User: Which surface of the target does this binder cover? The target is the transposase IS66 C-terminal domain-containing protein from Eubacteriales, and the binder is an antibody Fv. Residues are numbered sequentially along each chain as shown.
Target sequence: MIDTINGAKTSAIIYSIVETAKANHLKPFAYVQYLLEEIPKHMEDKDRSFLEDLLPWSEKLPAEIRKG
Starting design: VH: QVQLQQSGPGLVKPSQTLSLTCTVAGGSISNYDIFWSWIRQPAGKGLEWIGRISSTGTTKYNPSLKSRVTISVDTSKNQFSLRLSSVTAEDTAVYYCARGDLLILFLSLYMDVWGKGTTVTVSS VL: AIRMTQSPSSLSASVGDRVTITCQASQDIAFALNWYQQKPGKAPKLLIYVADELQTGVPSRFSGSGFGTDFTFTISSLQPEDIATYYCQQDITKEGTFGQGTKLEIK

Folding the sequences together gives this model.
């Protein structure tokens, strides 16, 4: 997924994820860290339902990621 | 080729509930990368996003409409629906359903397939 | 809530002209911006997503650029069939906020 994008686009994607977290009232670095921890666990899954669980509005996100 | 077929009444009386249905043709509504949206447009005005639903039933609504909006999905009929309660003349608009495709790499959601629209008039 | 401001609200141009429409977000949205075309009497159609990616089947005369708060949509050589209203839309909050629209007419 990320490995198909050159380094300049990779850093822009991370910037975009940080701004997405801010706009959705998440702690940005906690959210980025959570994605980095969770996505590799599912890289070989045929069922992509985990993607919905990672979205900024998912109630399955750990509560500590949300800004109060 | 996915196509969206809209149905529902074009005339609704004030204080009643507006109910519209969108049928997915040429594809399955049960796709985890896909979100199903409703958008409206009053005559001569811009587009207003109403809300969306995932294939598993997770919703998100426009905060200004949230108290009156229910979006639902019926996977057995390959349909999703909009209910807007307590309508007034301000709810008169063309209502569109749309498919939202998720580009996970960018966390981006854009509406790449649209229904033709249903004109809804709220009038006594 | 993020406000999206399009400029101009309307414009007239001749066939063959370069047309530029801008969209400004009230806060940084990175490249979470999409452009839609709505021809008179028709549903909107997606042209550009993630600021600068052309949707399949969209003519190459259409392009987008920008990052952060300031975005540009360009038609390199206006055609008669490009009569439409153009909308930008932020999707960083996933609430689908649209700009006010830009009505494009042919002289």
């Amino acid at each position: 997924m990320i490995d198909t994008i050159n380094g300049a686009k990779t850093s822009a994607i991370i910037y975009s994820i940080v701004e997405t977290a801010k706009a959705n009232h998440l702690k940005p670095f906690a959210y980025v860290q959570y994605l980095l921890e969770e996505i590799p666990k599912h890289m070989e899954d045929k069922d992509r339902s985990f993607l919905e669980d990672l979205l900024p509005w998912s109630e399955k996100l750990p509560a500590e990621i949300r800004k109060g | 080729q996915v196509q969206l077929q809209q149905s529902g009444p074009g005339l609704v009386k004030p204080s009643q509930t507006l109910s519209l249905t969108c049928t997915v043709a040429g594809g399955s509504i049960s796709n985890y990368d896909i979100f199903w949206s409703w958008i409206r447009q009053p005559a001569g005005k811009g587009l207003e996003w109403i809300g969306r639903i995932s294939s598993t039933g997770t919703t998100k609504y426009n905060p200004s409409l949230k108290s009156r909006v229910t979006i639902s999905v019926d996977t057995s009929k390959n349909q999703f629906s909009l209910r807007l309660s307590s309508v007034t003349a301000e709810d008169t608009a063309v209502y569109y359903c749309a498919r939202g495709d998720l580009l996970i790499l960018f966390l981006s959601l854009y509406m790449d397939v649209w229904g033709k629209g249903t004109t809804v008039t709220v009038s006594s | 809530a993020i406000r999206m401001t399009q400029s101009p609200s309307s414009l007239s141009a001749s066939v063959g002209d370069r047309v530029t429409i801008t969209c400004q977000a009230s806060q940084d949205i990175a490249f979470a911006l999409n452009w839609y075309q709505q021809k008179p009497g028709k549903a909107p159609k997606l042209l550009i997503y993630v600021a600068d990616e052309l949707q399949t089947g969209v003519p190459s005369r259409f392009s987008g650029s920008g990052f952060g708060t300031d975005f540009t949509f360009t038609i390199s050589s206006l055609q008669p069939e490009d009569i439409a209203t153009y909308y930008c839309q932020q999707d960083i909050t996933k609430e689908g906020t649209f700009g006010q629209g830009t009505k494009l007419e042919i002289k």

Expert: It covers a mostly helical face plus a neighbouring loop region. One helical stretch offers I13, Y15, S16, I17, E19, T20 and A23, a mix of apolar and polar side chains with one acid. The other region runs from D47 and R48 through L51, E52 and D53 to L55 and W57, so charged groups sit beside greasy ones.

The heavy-chain spans both. In CDR-H1, D33 forms a salt bridge with target R48 and F35 packs against L55. In CDR-H2, S54, T56 and T58 each hydrogen-bond to target E52, while R52 and K60 lie against W57. CDR-H3 brings L102, I104, L105, F106 and L107 to the apolar patches. The light-chain mainly covers the first helix, with D28 and A30 near Y15 and I92 near E19, T20 and A23.

Everything here, structures and binding outcomes alike, is computed; none of it has been measured.

User: Start with heavy-chain L105I in CDR-H3 together with light-chain Q27F in CDR-L1. Is the L105I/Q27F variant a stronger or weaker binder than the parent?

Expert: Neither; it is predicted to be about on par, so the starting design remains the parent. Heavy-chain L105 packs on target I13, and I105 keeps that contact and adds I2. Light-chain Q27 makes only a slight contact with A23, whereas F27 packs on K22 and A23. Elsewhere, heavy-chain R52 loses W57 and L107 loses I17. Swapping one aliphatic side chain for another preserves the apolar character at 105, and the gains and losses plausibly offset each other.

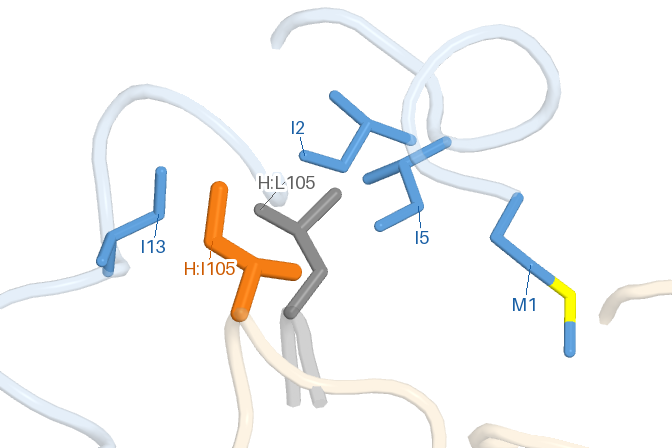
Heavy-chain L105I beside target I2, I5 and I13, with the old side chain in gray, the new one in orange and the target's residues in blue. Throughout, dashed lines are the polar contacts of just the one model drawn; only those that persist from model to model count as bonds in the text.

User: Next is heavy-chain Y32N in CDR-H1. Does this mutation help or hurt binding to the target?

Expert: Neither, according to the prediction: the variant ranks level with the parent, which is kept. Y32 packs on target D47, R48 and S49. The smaller, non-aromatic N32 has only faint contact with S49 and E52. The model also loses the D33 salt bridge with R48 and the T58 hydrogen bond to E52, while heavy-chain L103 gains packing on I5. Those losses look larger than the gain, so the contacts don't explain the level result.

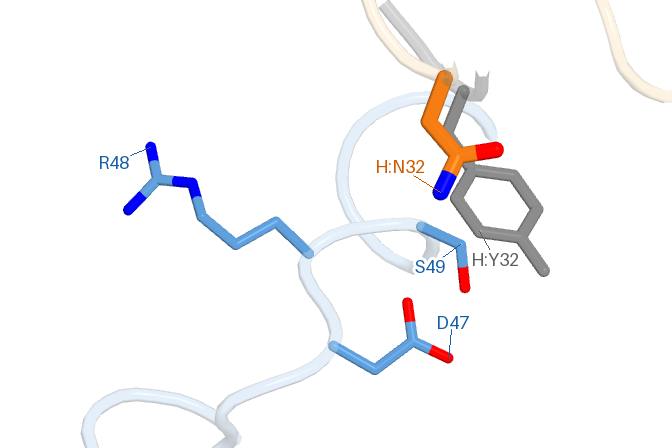
Heavy-chain Y32N facing target D47, R48 and S49.

User: Say we engineer S54N in CDR-H2 and L102E in CDR-H3, both in the heavy-chain. Gain, loss, or no real change in binding?

Expert: A large loss is predicted, and the parent stands. In the parent, S54 hydrogen-bonds to target E52 and L102 packs on L55. For the variant, the model finds no arrangement reliable enough to read new contacts from. A likely contributor is E102, which places a negative charge where an apolar side chain met leucine. The two mutations come together, though, so their shares can't be separated.

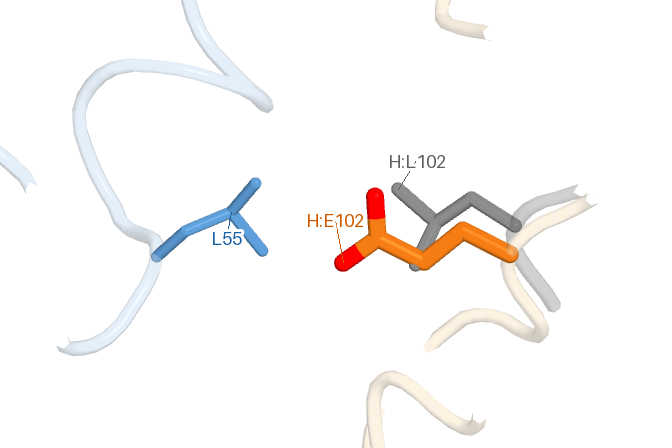
Heavy-chain L102E near target L55, with the variant laid onto the earlier design's pose.

User: Now heavy-chain D33A in CDR-H1 with T56Y in CDR-H2. Is the D33A/T56Y variant stronger or weaker than the parent?

Expert: Weaker, by prediction, so neither mutation is carried forward. D33 forms the salt bridge with target R48, and T56 hydrogen-bonds to E52. The variant's modelled placement is too uncertain to say what replaces them. Alanine has no charge with which to pair with R48, which may be part of the cost, but T56Y changes at the same time and could matter as much.

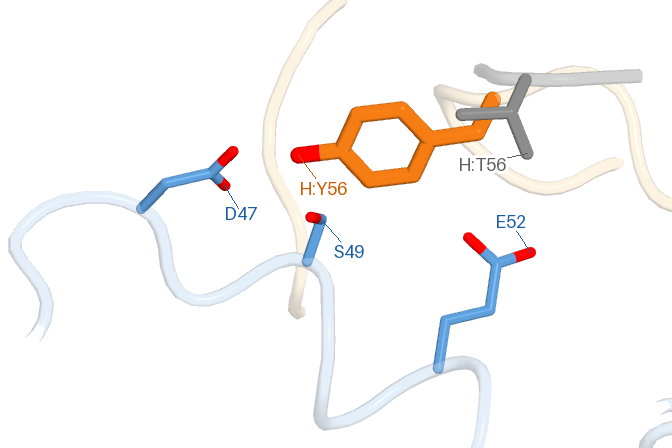
Heavy-chain T56Y near target D47, S49 and E52.

User: What about heavy-chain R52Y in CDR-H2? Does it help or hurt?

Expert: It helps, in the prediction, and the R52Y variant becomes the new parent. R52 packs on target W57; Y52 hydrogen-bonds to that same residue. The only listed loss is L107's packing on I17. A tyrosine offers both an aromatic ring and a polar hydroxyl, which plausibly suits a tryptophan better than a charged, flexible arginine does.

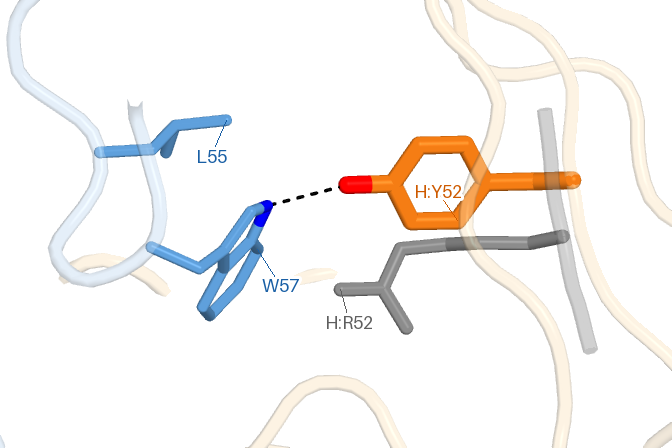
Heavy-chain R52Y beside target L55 and W57.

User: Take that new parent and engineer Y52V in CDR-H2 and F106D in CDR-H3, again both heavy-chain. Gain, loss, or no real change?

Expert: A predicted loss; Y52 and F106 both stay. Y52 gives up its hydrogen bond to W57, since valine's side chain has no group to make one. F106, which in this parent packs on target I5, K9 and I13, becomes an aspartate with no lasting contact. Light-chain F31 and D52 also lose their contacts with K9, while heavy-chain F35 gains packing on W57. Losing the hydrogen bond and putting a charge among apolar residues are both plausible causes, but this variant can't rank them.

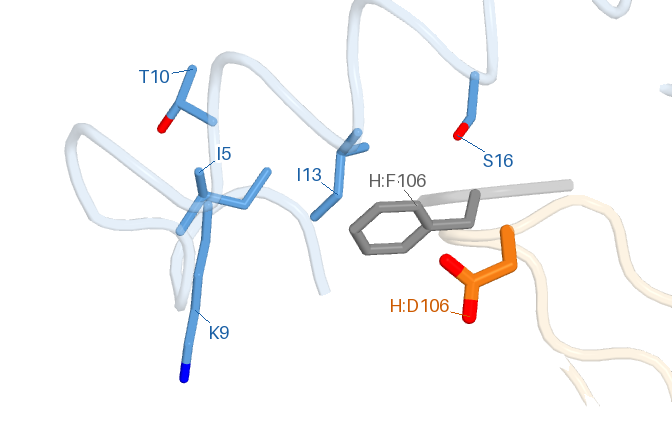
Heavy-chain F106D among target I5, K9, T10, I13 and S16.

User: Moving to the light-chain, consider F31Y in CDR-L1. Is this variant a stronger or weaker binder than the parent?

Expert: Much weaker, the model predicts, so F31 is retained. F31 packs on target K9 and A12. With Y31, no dependable placement emerges, so there are no new contacts to compare. The mutation keeps the ring and adds a polar hydroxyl, which may be unwelcome beside A12. That is a tentative reading, because the size of the drop goes beyond what the contacts show.

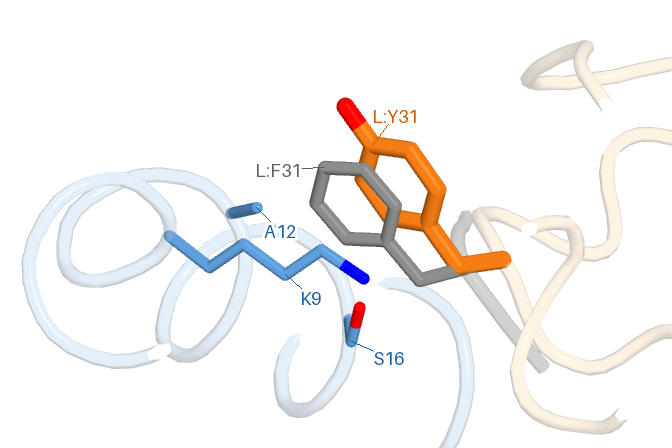
Light-chain F31Y near target K9, A12 and S16.

User: And F31L at that same light-chain position? Help or hurt?

Expert: It hurts, by prediction, though less severely than F31Y, and the parent is unchanged. The packing on K9 and A12 shrinks to a marginal contact with A12 and S16. Leucine is apolar but smaller than phenylalanine and has no ring, so lost contact area is a reasonable explanation for this single mutation.

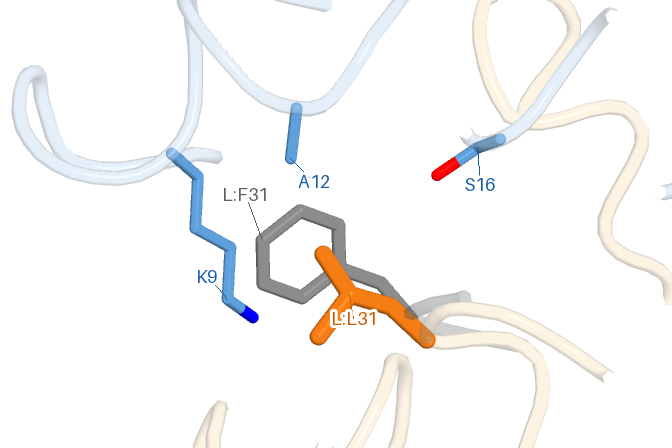
Light-chain F31L near target K9, A12 and S16.

User: Say we engineer two light-chain tryptophans, Q27W in CDR-L1 and E53W in CDR-L2. Gain, loss, or no real change?

Expert: A large predicted loss, and both original residues remain. Q27 has little contact to lose, just a light touch on A23. E53 does more: it packs on target I5, its side chain hydrogen-bonds to the backbone of N6, and it forms a salt bridge with K9. The variant gives no trustworthy pose. Tryptophan can't replace the negative charge that pairs with K9, so E53W is a plausible source of trouble, but the pair leaves this unproven.

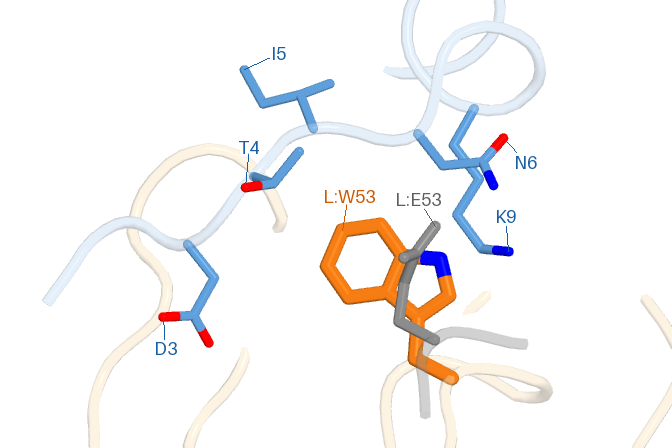
Light-chain E53W near target D3, T4, I5, N6 and K9.

User: Now heavy-chain F106Y in CDR-H3 with light-chain F31V in CDR-L1. Is the F106Y/F31V variant stronger or weaker than the parent?

Expert: Stronger, in the prediction, and it becomes the new parent with both mutations. The contacts don't explain why. Y106 keeps packing on target I13 but drops I5 and K9, and V31 has only a slight contact with S16. Light-chain D52 and E53 also lose their salt bridges with K9. The result does show that a small apolar residue at light-chain 31 is tolerated in this pairing, even though F31L alone is predicted to weaken binding. Which mutation brings the benefit is unknown.

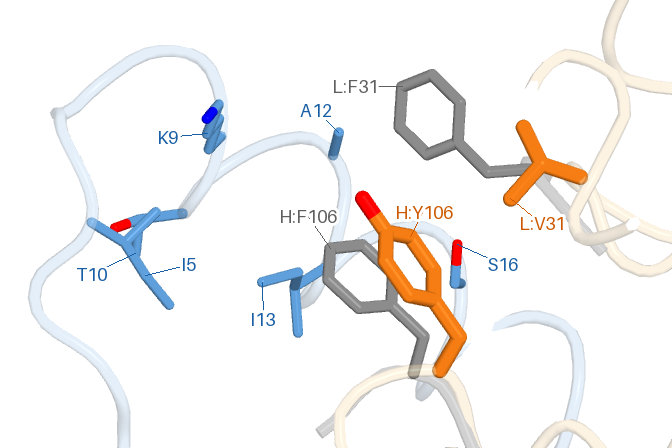
Heavy-chain F106Y and light-chain F31V around target I5, K9, A12, I13 and S16.

User: Back in CDR-H2, what do heavy-chain Y52R and T58R do together? Help or hurt?

Expert: They hurt badly, according to the model, so the parent keeps Y52 and T58. Y52 loses its hydrogen bond to W57, and R52 only grazes that residue. T58 trades its hydrogen bond to E52 for an R58 salt bridge with target D53, with target K60's like charge close by. Heavy-chain K60 also loses its contacts with W57. Returning arginine to position 52 may be the costly step, in line with the earlier gain from R52Y, but the pair doesn't isolate it.

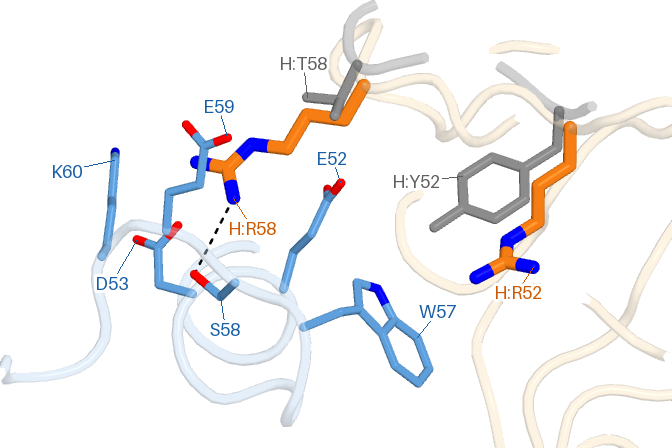
Heavy-chain Y52R and T58R near target E52, D53, W57 and K60, with the old binder laid onto the new pose.

User: Say we engineer T58R with K60E instead, both in heavy-chain CDR-H2. Gain, loss, or no real change?

Expert: A predicted gain, and this variant becomes the parent. T58 has one hydrogen bond to E52; R58 forms salt bridges with both E52 and D53 and packs on E52 and target K60. Heavy-chain E60 still packs on W57 but gives up K60's salt bridge with E59 and its hydrogen bond to W57's backbone. A positive side chain facing two acids is a sensible reason for the gain, although K60E may contribute too. Here Y52 is intact, unlike in the previous variant.

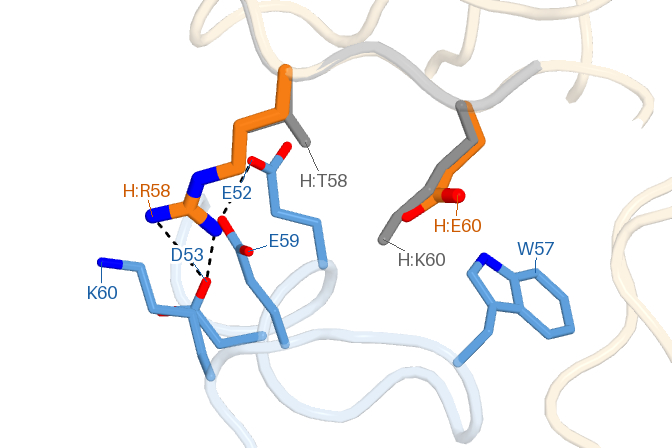
Heavy-chain T58R and K60E near target E52, D53, W57, E59 and K60.

User: In light-chain CDR-L1, is the A32L variant a stronger or weaker binder than the parent?

Expert: Stronger, by prediction, so L32 is carried forward. A32 has no lasting contact with the target, and L32 adds only a faint one with S16 and T20. Meanwhile, heavy-chain L107 loses its packing on T20. The larger apolar side chain may fill space near the interface, but the contacts are too slight to account for the improvement with any confidence.

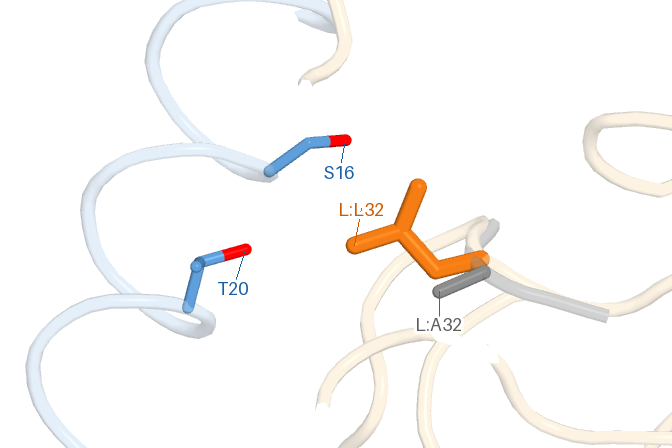
Light-chain A32L near target S16 and T20.

User: What about heavy-chain F35A in CDR-H1 with R58Y in CDR-H2? Help or hurt?

Expert: They hurt, the prediction says, and F35 and R58 stay in the parent. F35 packs on target E52 and L55, while A35 keeps no lasting contact. R58 loses its salt bridges with E52 and D53, leaving Y58 with packing on E52 alone. Less apolar surface and a missing positive charge both fit the decline, but their separate effects aren't known.

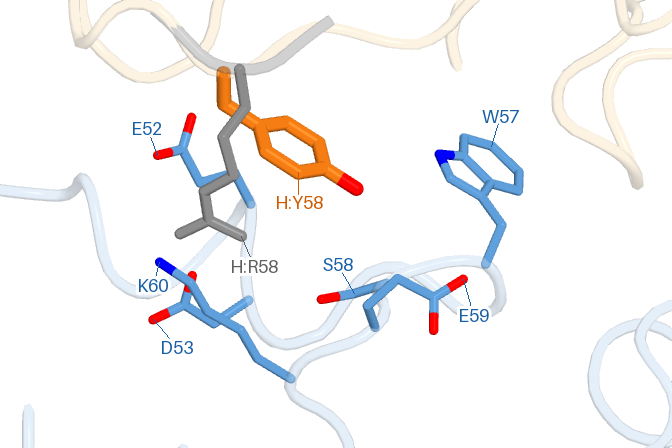
Heavy-chain R58Y near target E52, D53, W57 and K60.

User: Say we engineer heavy-chain Y110F in CDR-H3. Gain, loss, or no real change?

Expert: No real change is predicted, and Y110 stays. Neither Y110 nor F110 has a lasting contact with the target. The mutation removes just a hydroxyl, away from the modelled interface, so a level result is unsurprising.

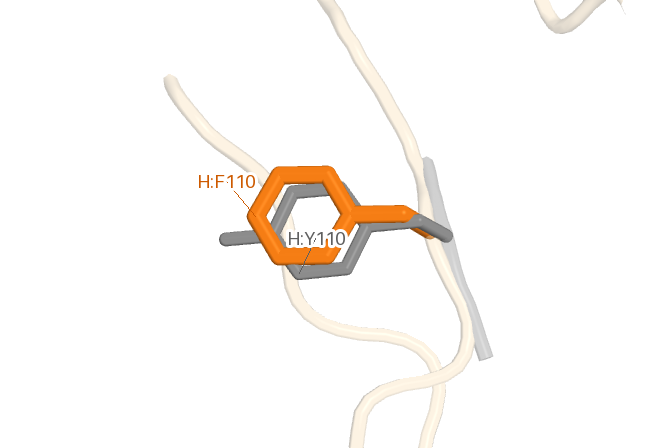
Heavy-chain Y110F, with no target residue close enough to be drawn.

User: Which design is the overall best, then?

Expert: It is the parent that emerges from A32L. Relative to the start it carries heavy-chain R52Y, T58R, K60E and F106Y, and light-chain F31V and A32L. It is predicted to bind far better than the starting design, with a confidently modelled interface.
Final design: VH: QVQLQQSGPGLVKPSQTLSLTCTVAGGSISNYDIFWSWIRQPAGKGLEWIGYISSTGRTEYNPSLKSRVTISVDTSKNQFSLRLSSVTAEDTAVYYCARGDLLILYLSLYMDVWGKGTTVTVSS VL: AIRMTQSPSSLSASVGDRVTITCQASQDIAVLLNWYQQKPGKAPKLLIYVADELQTGVPSRFSGSGFGTDFTFTISSLQPEDIATYYCQQDITKEGTFGQGTKLEIK

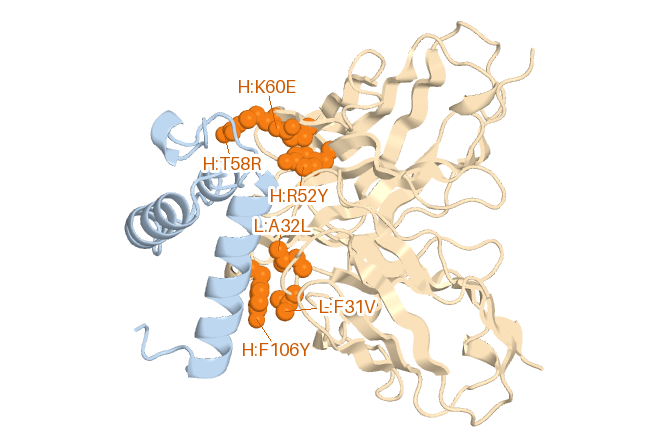
The whole final complex, with the target in pale blue, the binder in pale orange and the side chains that differ from the start as orange spheres.

User: What does this target want from a binder?

Expert: The predictions favor matching each part of the surface with its own chemistry. Around target W57, they favor tyrosine at heavy-chain 52: it wins over arginine as a single mutation, and the variants that replace it with valine or arginine, each alongside another mutation, fall back.

Near target E52 and D53, they favor a positive side chain at heavy-chain 58, provided Y52 is kept. R58 arrives with K60E, so the credit is shared. S54 and T56 still hydrogen-bond to E52 in the final model, and D33 pairs with R48; the paired variants that alter them do worse, which supports keeping them without proving each one's value.

For the apolar patches, the predictions favor an aromatic residue at heavy-chain 35 near L55 and at 106 near I13, and an aliphatic one at 105. Acids at heavy-chain 102 or 106 are best avoided, with the caution that both were paired with other mutations.

On the light-chain, keeping E53 near target K9 looks prudent. L32 is favored, for reasons the contacts leave unclear. Position 31 depends on context: tyrosine and leucine fare worse in place of phenylalanine, yet valine sits in the improved pair with Y106. Heavy-chain 32 and 110 appear more forgiving, at least for the single mutations considered here.